# An antibody interface on a Rieske domain

A tryptophan in a loop, with several acidic side chains nearby, marks this site on a Rieske 2Fe-2S domain-containing protein from an unclassified Actinomyces. The binder is an antibody Fv. Every structure and binding outcome here comes from computation rather than experiment.

Target sequence: MSFQVACEADLEPGNARAVTLNNSEGAELTIAVIRDTEGDWYAIDDTCPHGEVSLAEGDIGAACVECWAHSAEFDLRTGEETLPATSPVKTYPVKLVDQSVLVDLDN

Starting design: VH: QVQLQQPGAELVKPGASVKLSCKASGYTFTSDQIHWVKQRPGRGLEWIGRIYPRFDTTKYNEKFKSKATLTVDKPSSTAYMQLSSLTSEDSAVYYCARVEKKGGIFTDYWGQGTTVTVSS VL: QAVVTQESALTTSPGETVTLTCRSSTGAVGTGRFANWVQEKPDHLFTGLIGGTSYRLPGVPARFSGSLIGNKAALTITGAQTEDEAIYFCALIYPEYMVFGGGTKLTVL

Folding the sequences together gives this model.
């Protein structure tokens, strides 16, 4: 596991931010860093599997996000869609260190 | 059958506030967004904002952020838009519309509109 | 905020094919920017036609279709009918807002 700084931990609950990061293989990934309505932090792939839209721009609830362009809702803990499944979204380990959100893109 | 019921008219005085209702039926109210749209004669349509009962979230057109407040009453499946500090510029027809996101974004059902007349 | 532009008026005849367009000031209409089309008939009767740029809503006649043409969204009426005389609005959907075009008055003579 290799944690790197993704962004500042300055989101209000129910908000998200897309960040562009590189994993240890040098691949560029766009990650949605999400603080849910309960105040917990998550990291997922930002691209909705159903289209080329950002999940960071979606509606955020308790441990869930809904795509702004589709009815797809994802569990932030598992990445699974809550309806009969289509394509899950990848999740990444997150931790807070000082005033920063750290993400492990190699998991 | 989906329906959005709005009162036909509201006559109000300048400087007052008015609260417009939009009663939804025929679907699960919390599953879809309600959008509000303003129409003045010869001026086309202006999007005011939307409320999403599932997440209790709102989004507003910047032009209307200080004018309009969107709320819902989930038990009665009713959306509300309050317009404050009314002026003659607020005289218009106001629609609510349901937006469903299945397979894309759809403004599929519209209320018949409420005509607001602000008269001195 | 984007400005959405439509033809102000178009005239067609019964049986003809007519295409209405919808352009954004902020770039091409396409992936991540969806177009809706709605019809306004007299007495403020609004009916949704097309959502998600190309999805015909249930109950909408098959002569209505939505597409992308170049950088614009398009509504095509294949075999226009006299009852299609109306005002047609497009709405472009963005993550944080929705913007309506000025509307196209379609006359069918």
């Amino acid at each position: 596991m290799s944690f790197q700084v993704a962004c500042e931990a300055d989101l209000e609950p129910g908000n998200a931010r897309a960040v562009t990061l590189n994993n240890s293989e040098g691949a560029e990934l766009t990650i949605a860093v999400i603080r849910d309505t309960e105040g917990d932090w998550y990291a997922i792939d930002d691209t909705c599997p159903h289209g080329e839209v950002s999940l960071a721009e979606g509606d955020i609830g308790a441990a869930c996000v809904e795509c702004w362009a589709h009815s797809a809702e994802f569990d932030l803990r598992t990445g699974e869609e809550t309806l009969p499944a289509t394509s899950p979204v990848k999740t990444y380990p997150v931790k807070l260190v000082d005033q920063s959100v750290l993400v492990d893109l190699d998991n | 059958q989906v329906q959005l019921q709005q009162p036909g008219a509201e006559l109000v005085k300048p400087g007052a506030s008015v609260k417009l209702s939009c009663k939804a039926s025929g679907y699960t109210f919390t599953s879809d967004q309600i959008h509000w749209v303003k129409q003045r004669p010869g001026r086309g349509l202006e999007w005011i904002g939307r409320i999403y009962p599932r997440f209790d979230t709102t989004k507003y057109n910047e032009k209307f952020k200080s004018k309009a407040t969107l709320t819902v009453d989930k038990p009665s499946s009713t959306a509300y838009m309050q317009l404050s500090s009314l002026t003659s510029e607020d005289s218009a027809v106001y629609y609510c519309a349901r937006v469903e996101k299945k397979g894309g974004i759809f403004t599929d059902y519209w209320g018949q509109g409420t005509t607001v007349t602000v008269s001195s | 905020q984007a400005v959405v532009t439509q033809e102000s008026a178009l005239t067609t005849s019964p049986g003809e094919t007519v295409t209405l367009t919808c352009r954004s000031s902020t770039g091409a209409v396409g992936t991540g920017r969806f177009a809706n089309w709605v019809q306004e008939k007299p007495d403020h009767l609004f009916t949704g036609l097309i959502g998600g740029t190309s999805y015909r809503l249930p109950g909408v006649p098959a002569r209505f279709s939505g597409s992308l043409i170049g950088n614009k969204a398009a509504l095509t009426i294949t075999g226009a009918q006299t009852e299609d005389e109306a005002i047609y609005f497009c709405a472009l959907i963005y993550p944080e807002y929705m913007v309506f075009g000025g509307g196209t008055k379609l006359t069918v003579l």

The prefixes H: and L: mark the antibody's heavy and light chains, and target residues have no prefix. Numbering is sequential along each chain.

In the starting model, CDR-H2 faces the acidic residues: H:Arg50 pairs with Asp59, H:Arg54 pairs with Glu66 and Glu73, and H:Tyr52 and H:Phe55 lie against Asp59 and Glu66. The tryptophan, Trp68, meets H:Lys101, H:Ile105, L:Phe34 and L:Pro95. Each variant is built from the current lead, the best design so far, and compared with it.

## CDR-H2 and CDR-H3 around Glu66

H:K101R, H:G103L and L:E96R, when placed in the starting design, shift predicted binding favorably. H:Arg101 keeps the lysine's salt bridge to Glu66 and hydrogen bond to the Cys67 backbone, gives up Asp59 and the loop packing, and adds a bond to the Trp68 backbone. L:Arg96 pairs with Glu57, where the glutamate had no steady partner, and H:Lys59 now reaches the Glu57 backbone. H:103 has no steady contact either way. Better charge matching is a plausible cause, and all three mutations carry forward.

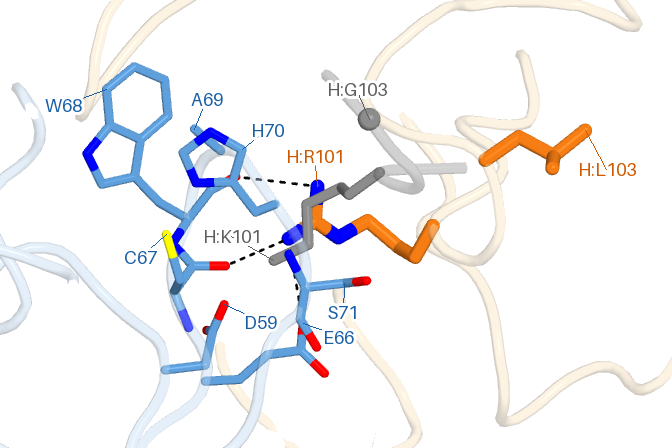
H:K101R and H:G103L with Asp59 and Glu66 through Ser71, old side chains in gray, new in orange and target residues in blue. Each close-up shows one of several predicted models, with close polar atoms joined by dashes; a bond that most other predictions lack is treated as absent in the text.

Assessed with H:R101F, L:T31Y and L:R33K, the binder is predicted to underperform the current lead by a wide margin. Phenylalanine cannot replace the arginine's bonds to Glu66, Cys67 and Trp68, and makes only a backbone hydrogen bond with Ser71. L:Tyr31 gains packing against Glu52, while L:33 stays unengaged. The polar losses probably outweigh that gain.

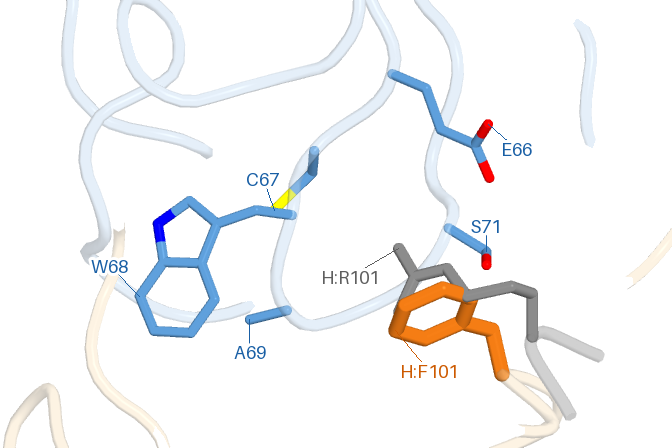
H:R101F with Glu66, Cys67, Trp68 and Ser71.

One would expect the variant with H:Y52W, H:F55L and L:F34M to bind far more weakly than the current lead. In the lead, H:Tyr52 hydrogen-bonds to Glu66, H:Phe55 covers the strand from Asp59 to Gly61, and L:Phe34 rests on Trp68. The variant cannot be placed reliably on the target, so a need for these ring shapes is only a guess.

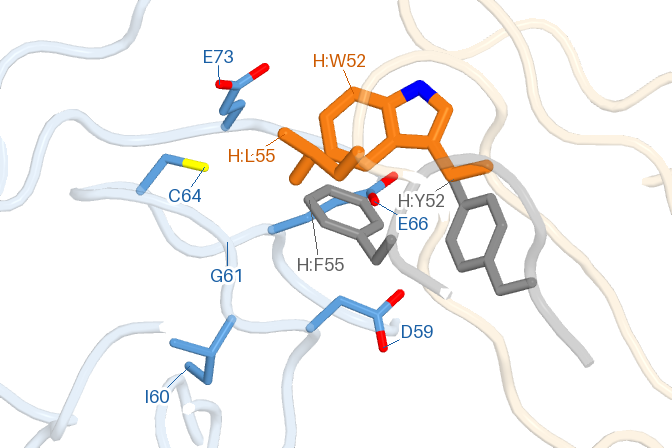
H:Y52W and H:F55L with Asp59, Ile60, Gly61 and Glu66.

The predicted effect of H:R54K, H:K102L and L:I93A on affinity is beneficial. H:Lys54 preserves the salt bridges to Glu66 and Glu73, and L:93 only grazes Trp68 before and after. H:Leu102 settles against Pro84, where lysine had no steady contact. This nonpolar pairing may help, though it is not tested alone. The variant becomes the current lead.

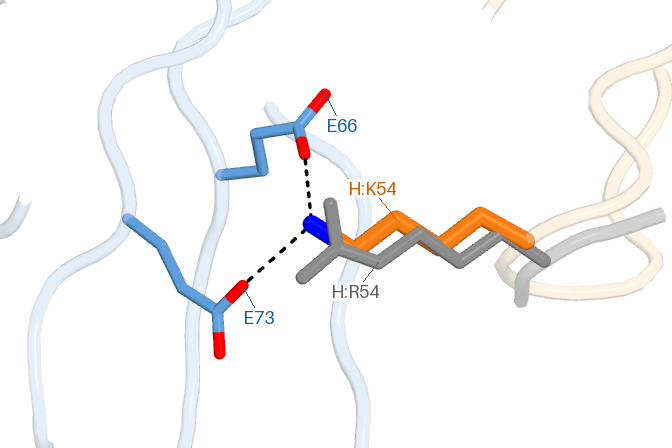
H:R54K with Glu66 and Glu73.

Once H:R101I, L:T31N and L:A93F are introduced, the modelled interaction weakens sharply. Isoleucine leans on Ser71 but forfeits the Glu66 salt bridge and the hydrogen bonds to the backbone of Cys67, Trp68 and His70. H:Leu102 also leaves Pro84. Contacts at the mutated light-chain positions are unchanged, which points toward a need for charge and hydrogen-bond donors at H:101.

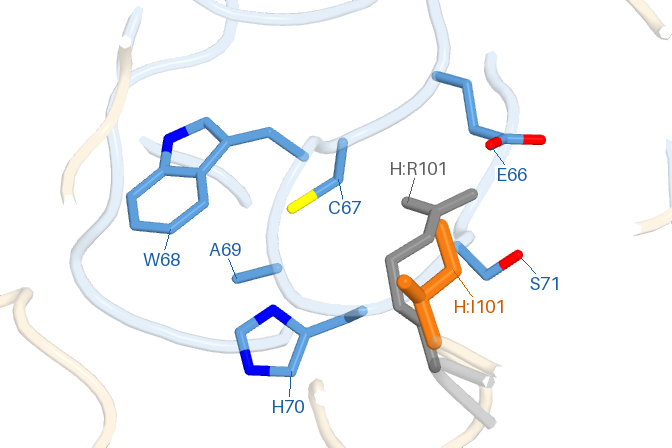
H:R101I with the stretch from Glu66 to Ser71.

Placed in the current lead, H:Y52H, H:K54N and L:R96H shift computed binding unfavorably. H:His52 reproduces the tyrosine's contacts, but H:Asn54 loses the salt bridges to Glu66 and Glu73. L:His96 offers Glu57 a hydrogen bond in place of a salt bridge, and H:Lys59 releases that residue's backbone. Polarity alone seems a poor substitute for positive charge here.

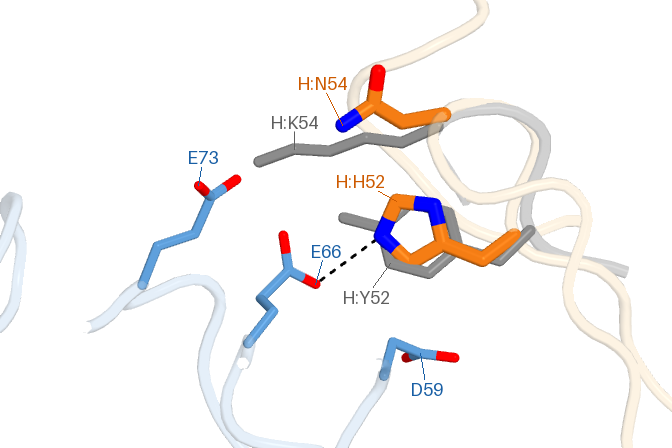
H:Y52H and H:K54N with Asp59, Glu66 and Glu73.

With H:Y52N, L:F34I and L:R96Y, the binder underperforms the current lead in the prediction. H:Asn52 hydrogen-bonds to Asp59 and Glu66 but lacks the ring's packing against Glu66. L:Ile34 merely brushes Trp68 and Ala69, which phenylalanine covered along with Val53. L:Tyr96 touches Glu57 without pairing with its charge. Any of these losses could contribute.

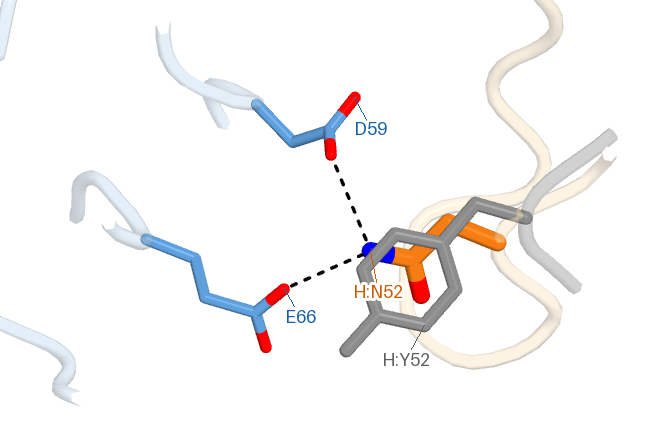
H:Y52N with Asp59 and Glu66.

A variant carrying H:K54E, H:L102I and H:I105V is expected to bind much more weakly than the current lead. No trustworthy arrangement of the complex emerges, so only the old contacts can guide us. Glutamate replaces a lysine paired with Glu66 and Glu73, making repulsion likely. The other mutations may disturb packing at Pro84, Trp68 and Ala69.

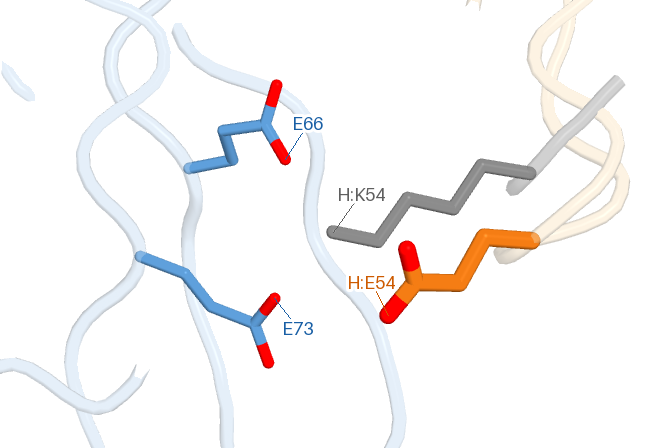
H:K54E with Glu66 and Glu73.

For H:R101K, H:L103G and L:T31E, essentially no effect on affinity is expected. Lysine retains the Glu66 salt bridge and the bonds to the Cys67 and His70 backbone, though not to Trp68, and H:Leu102 slips off Pro84. H:103 and L:31 have no steady contacts before or after. Lysine can apparently serve at H:101 when it still engages the backbone. The current lead is kept.

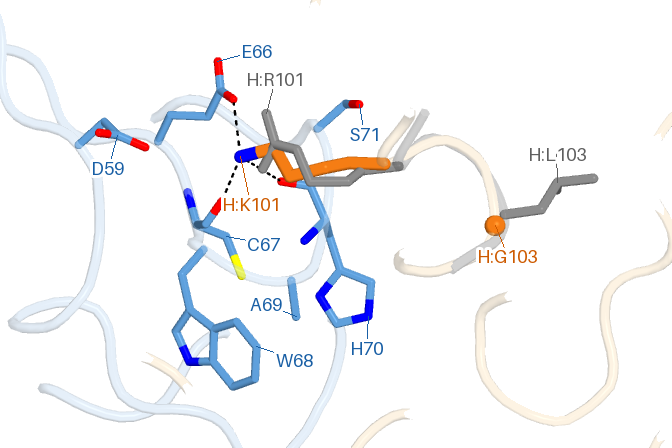
H:R101K and H:L103G with Asp59 and Glu66 through Ser71.

## The Trp68 loop and the Asp59 strand

Once L:F34Y, L:A93V and L:R96Y are in place, the predicted interaction weakens greatly. L:Tyr34 keeps Ala69 but loses Val53 and Trp68, suggesting that an added hydroxyl fits this nonpolar patch poorly. L:Val93 skims Trp68 as alanine did. Because L:Tyr96 also gives up the Glu57 salt bridge, the drop cannot be assigned to L:34 alone.

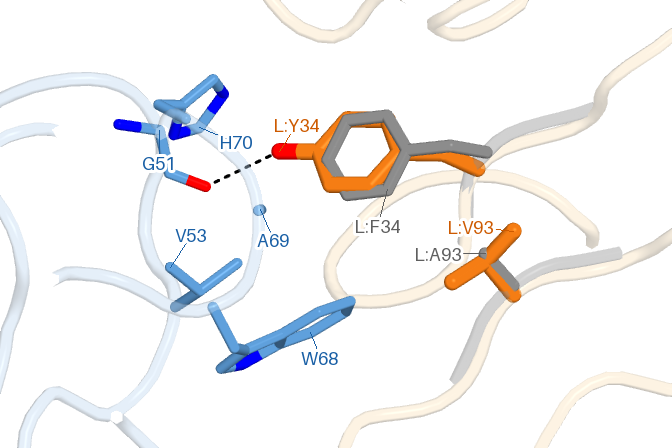
L:F34Y and L:A93V with Val53, Trp68, Ala69 and His70.

H:T57V, H:K59P and H:L102Q, added to the current lead, move modelled binding in an unfavorable direction. Valine lacks the hydroxyl that bonded to Asp59, proline cannot donate to the Glu57 backbone, and glutamine trades Pro84 packing for a faint touch on His70. L:Arg96 also swaps its Glu57 salt bridge for a bond to the Gly58 backbone. Mutations can thus rearrange contacts on the other chain.

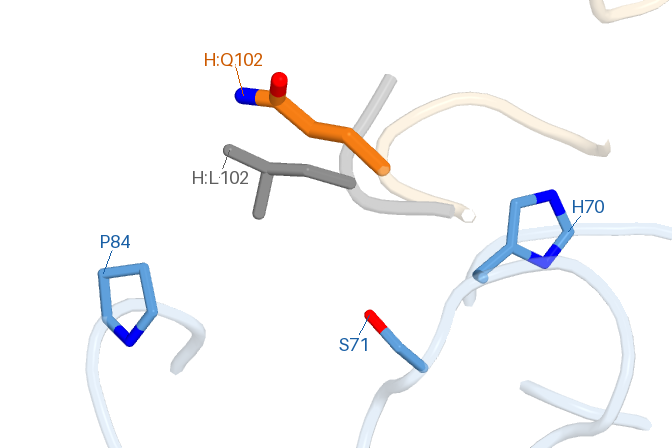
H:L102Q with His70, Ser71 and Pro84.

Assessed with H:R50S, L:F34N and L:Y94F, the binder falls far below the current lead in predicted binding. Serine loses the salt bridge to Asp59, asparagine abandons Val53, Trp68 and Ala69, and H:Lys59 lets go of Glu57. L:94 remains at the fringe of Trp68. Removing a charge pair and a nonpolar patch together probably explains the decline.

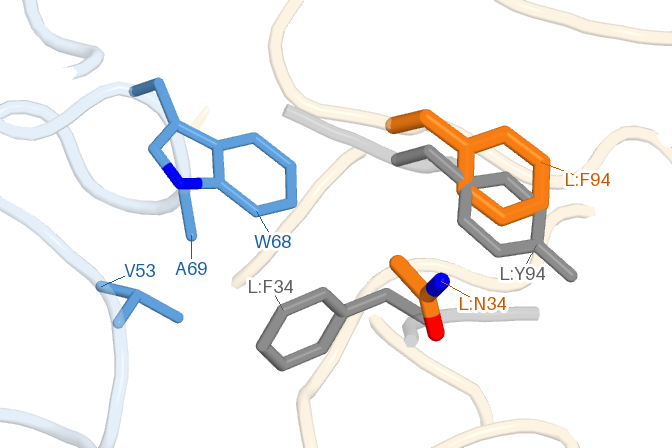
L:F34N and L:Y94F with Val53, Trp68 and Ala69.

One would expect H:Q33N, H:T57D and H:L102N to give far weaker binding than the current lead. In the lead, H:Gln33 grazes Asp59, H:Thr57 hydrogen-bonds to it, and H:Leu102 lies on Pro84. The variant's position is too uncertain to read new contacts, but an aspartate beside Asp59 would plausibly be repelled.

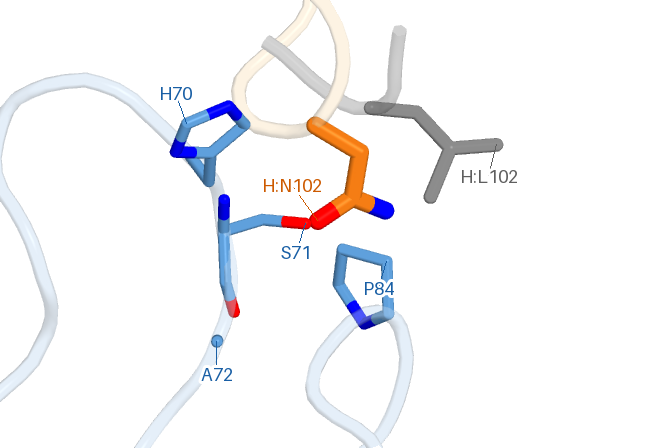
H:L102N with His70, Ser71, Ala72 and Pro84, the variant overlaid on the earlier design's pose.

## CDR-H3, CDR-L3 and their neighbors

The computed effect of H:R101K, H:G104N and L:Y94R on affinity is strongly detrimental. Lysine pairs with Asp59 and Glu66 but this time makes no hydrogen bonds to the target backbone. H:104 remains a marginal contact, and L:Arg94 loses the tyrosine's light touch on Trp68. Elsewhere H:Thr57 leaves Asp59, H:Leu102 leaves Pro84 and L:Phe34 leaves Val53, while H:Gln33 bonds to Asp59 and H:Phe55 reaches Cys64. Since lysine is tolerated in an earlier variant, its companions here may be displacing the interface.

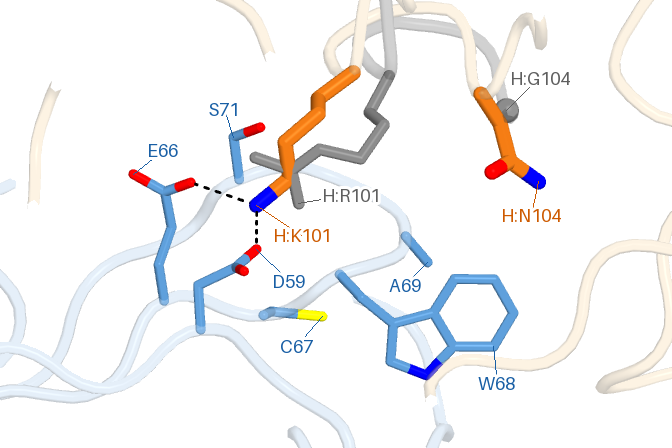
H:R101K and H:G104N with Asp59, Glu66, Trp68 and Ala69, the old binder overlaid on the new pose.

Once H:E100D, H:T107I and L:M98T are introduced, the predicted interaction strengthens. None of these positions steadily touches the target before or after, so the contacts do not explain the gain. An effect on the shape of CDR-H3 or CDR-L3 is possible. All three mutations join the current lead.

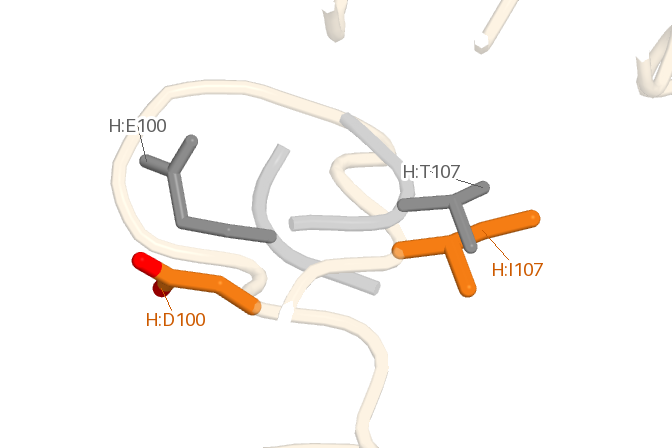
H:E100D and H:T107I, with no target residue near enough to draw.

H:R101H, H:G104Y and H:I105L, when placed in this lead, shift predicted binding unfavorably. Histidine contacts His70 and Ser71, but reduces the Glu66 salt bridge to a hydrogen bond and misses the backbone of Cys67 and Trp68. H:Leu105 holds Trp68 but loses Ala69, and H:Tyr104 is as peripheral as the glycine. A shorter, mostly neutral side chain seems to do only part of the arginine's job.

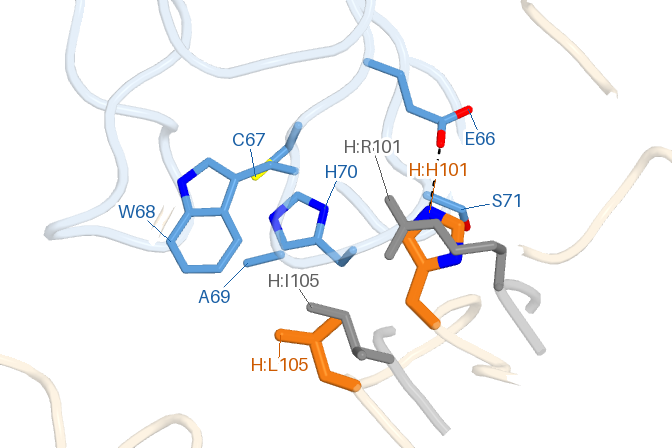
H:R101H and H:I105L with Glu66 through Ser71.

Carrying H:L102V, L:Y94L and L:R96I, the binder is computed to underperform the current lead severely. In this lead H:Leu102 only brushes Ser71, a touch that valine loses, and L:94 grazes Trp68 either way. The clearest change is at L:96, where isoleucine loses the packing and salt bridge with Glu57, making it the likeliest cause.

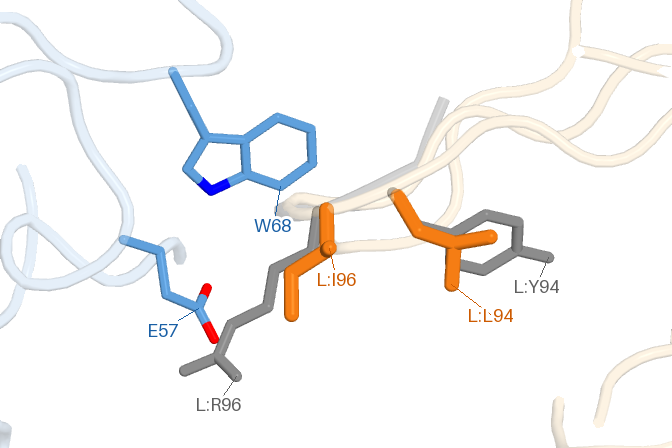
L:R96I and L:Y94L with Glu57 and Trp68.

The variant with H:Y52E, H:I105V and L:R96L would be expected to bind far less tightly than the current lead. Its model gives no dependable contacts. From the old ones, we can infer that glutamate brings negative charge up to Asp59 and Glu66, valine offers less surface to Trp68 and Ala69, and leucine cannot pair with Glu57.

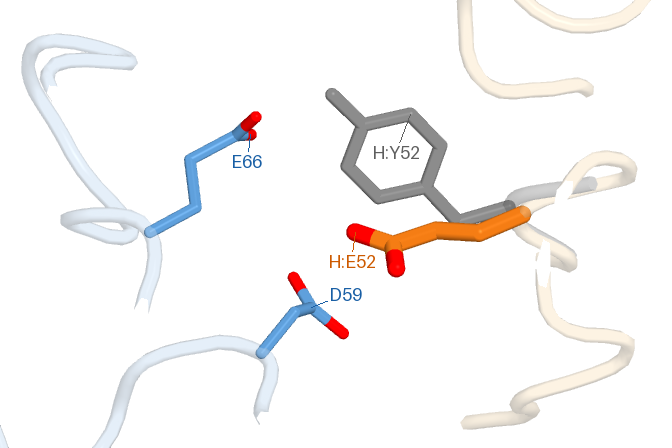
H:Y52E with Asp59 and Glu66, the variant overlaid on the earlier design's pose.

## The interface as a whole

The best design overall combines H:R54K, H:E100D, H:K101R, H:K102L, H:G103L, H:T107I, L:I93A, L:E96R and L:M98T. Its interface is modelled with confidence, and its predicted binding is far better than that of the starting design.

Final design: VH: QVQLQQPGAELVKPGASVKLSCKASGYTFTSDQIHWVKQRPGRGLEWIGRIYPKFDTTKYNEKFKSKATLTVDKPSSTAYMQLSSLTSEDSAVYYCARVDRLLGIFIDYWGQGTTVTVSS VL: QAVVTQESALTTSPGETVTLTCRSSTGAVGTGRFANWVQEKPDHLFTGLIGGTSYRLPGVPARFSGSLIGNKAALTITGAQTEDEAIYFCALAYPRYTVFGGGTKLTVL

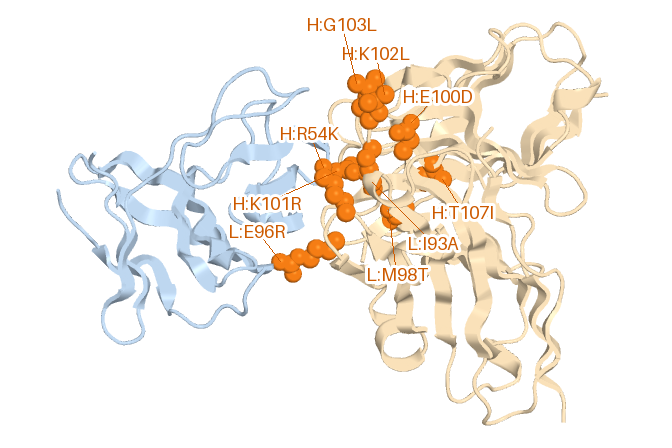
The whole final complex, with the target pale blue, the binder pale orange and side chains that differ from the start as orange spheres.

Because the mutations come in groups, each position's role is an inference. The predictions favor positive side chains opposite the acids: H:Arg50 at Asp59, lysine or arginine at H:54 for Glu66 and Glu73, and L:Arg96 at Glu57. At H:101 they favor arginine, or in some settings lysine, reaching both Glu66 and the backbone around Cys67. H:Thr57 and H:Lys59 add supporting hydrogen bonds.

They also favor close packing, with H:Tyr52 and H:Phe55 over Asp59 and Glu66, and L:Phe34 and H:Ile105 on Trp68 and Ala69. They argue against acidic residues at H:52, H:54 or H:57, uncharged replacements at H:50, H:54, H:101 or L:96, and swapping L:Phe34 for anything that uncovers the tryptophan.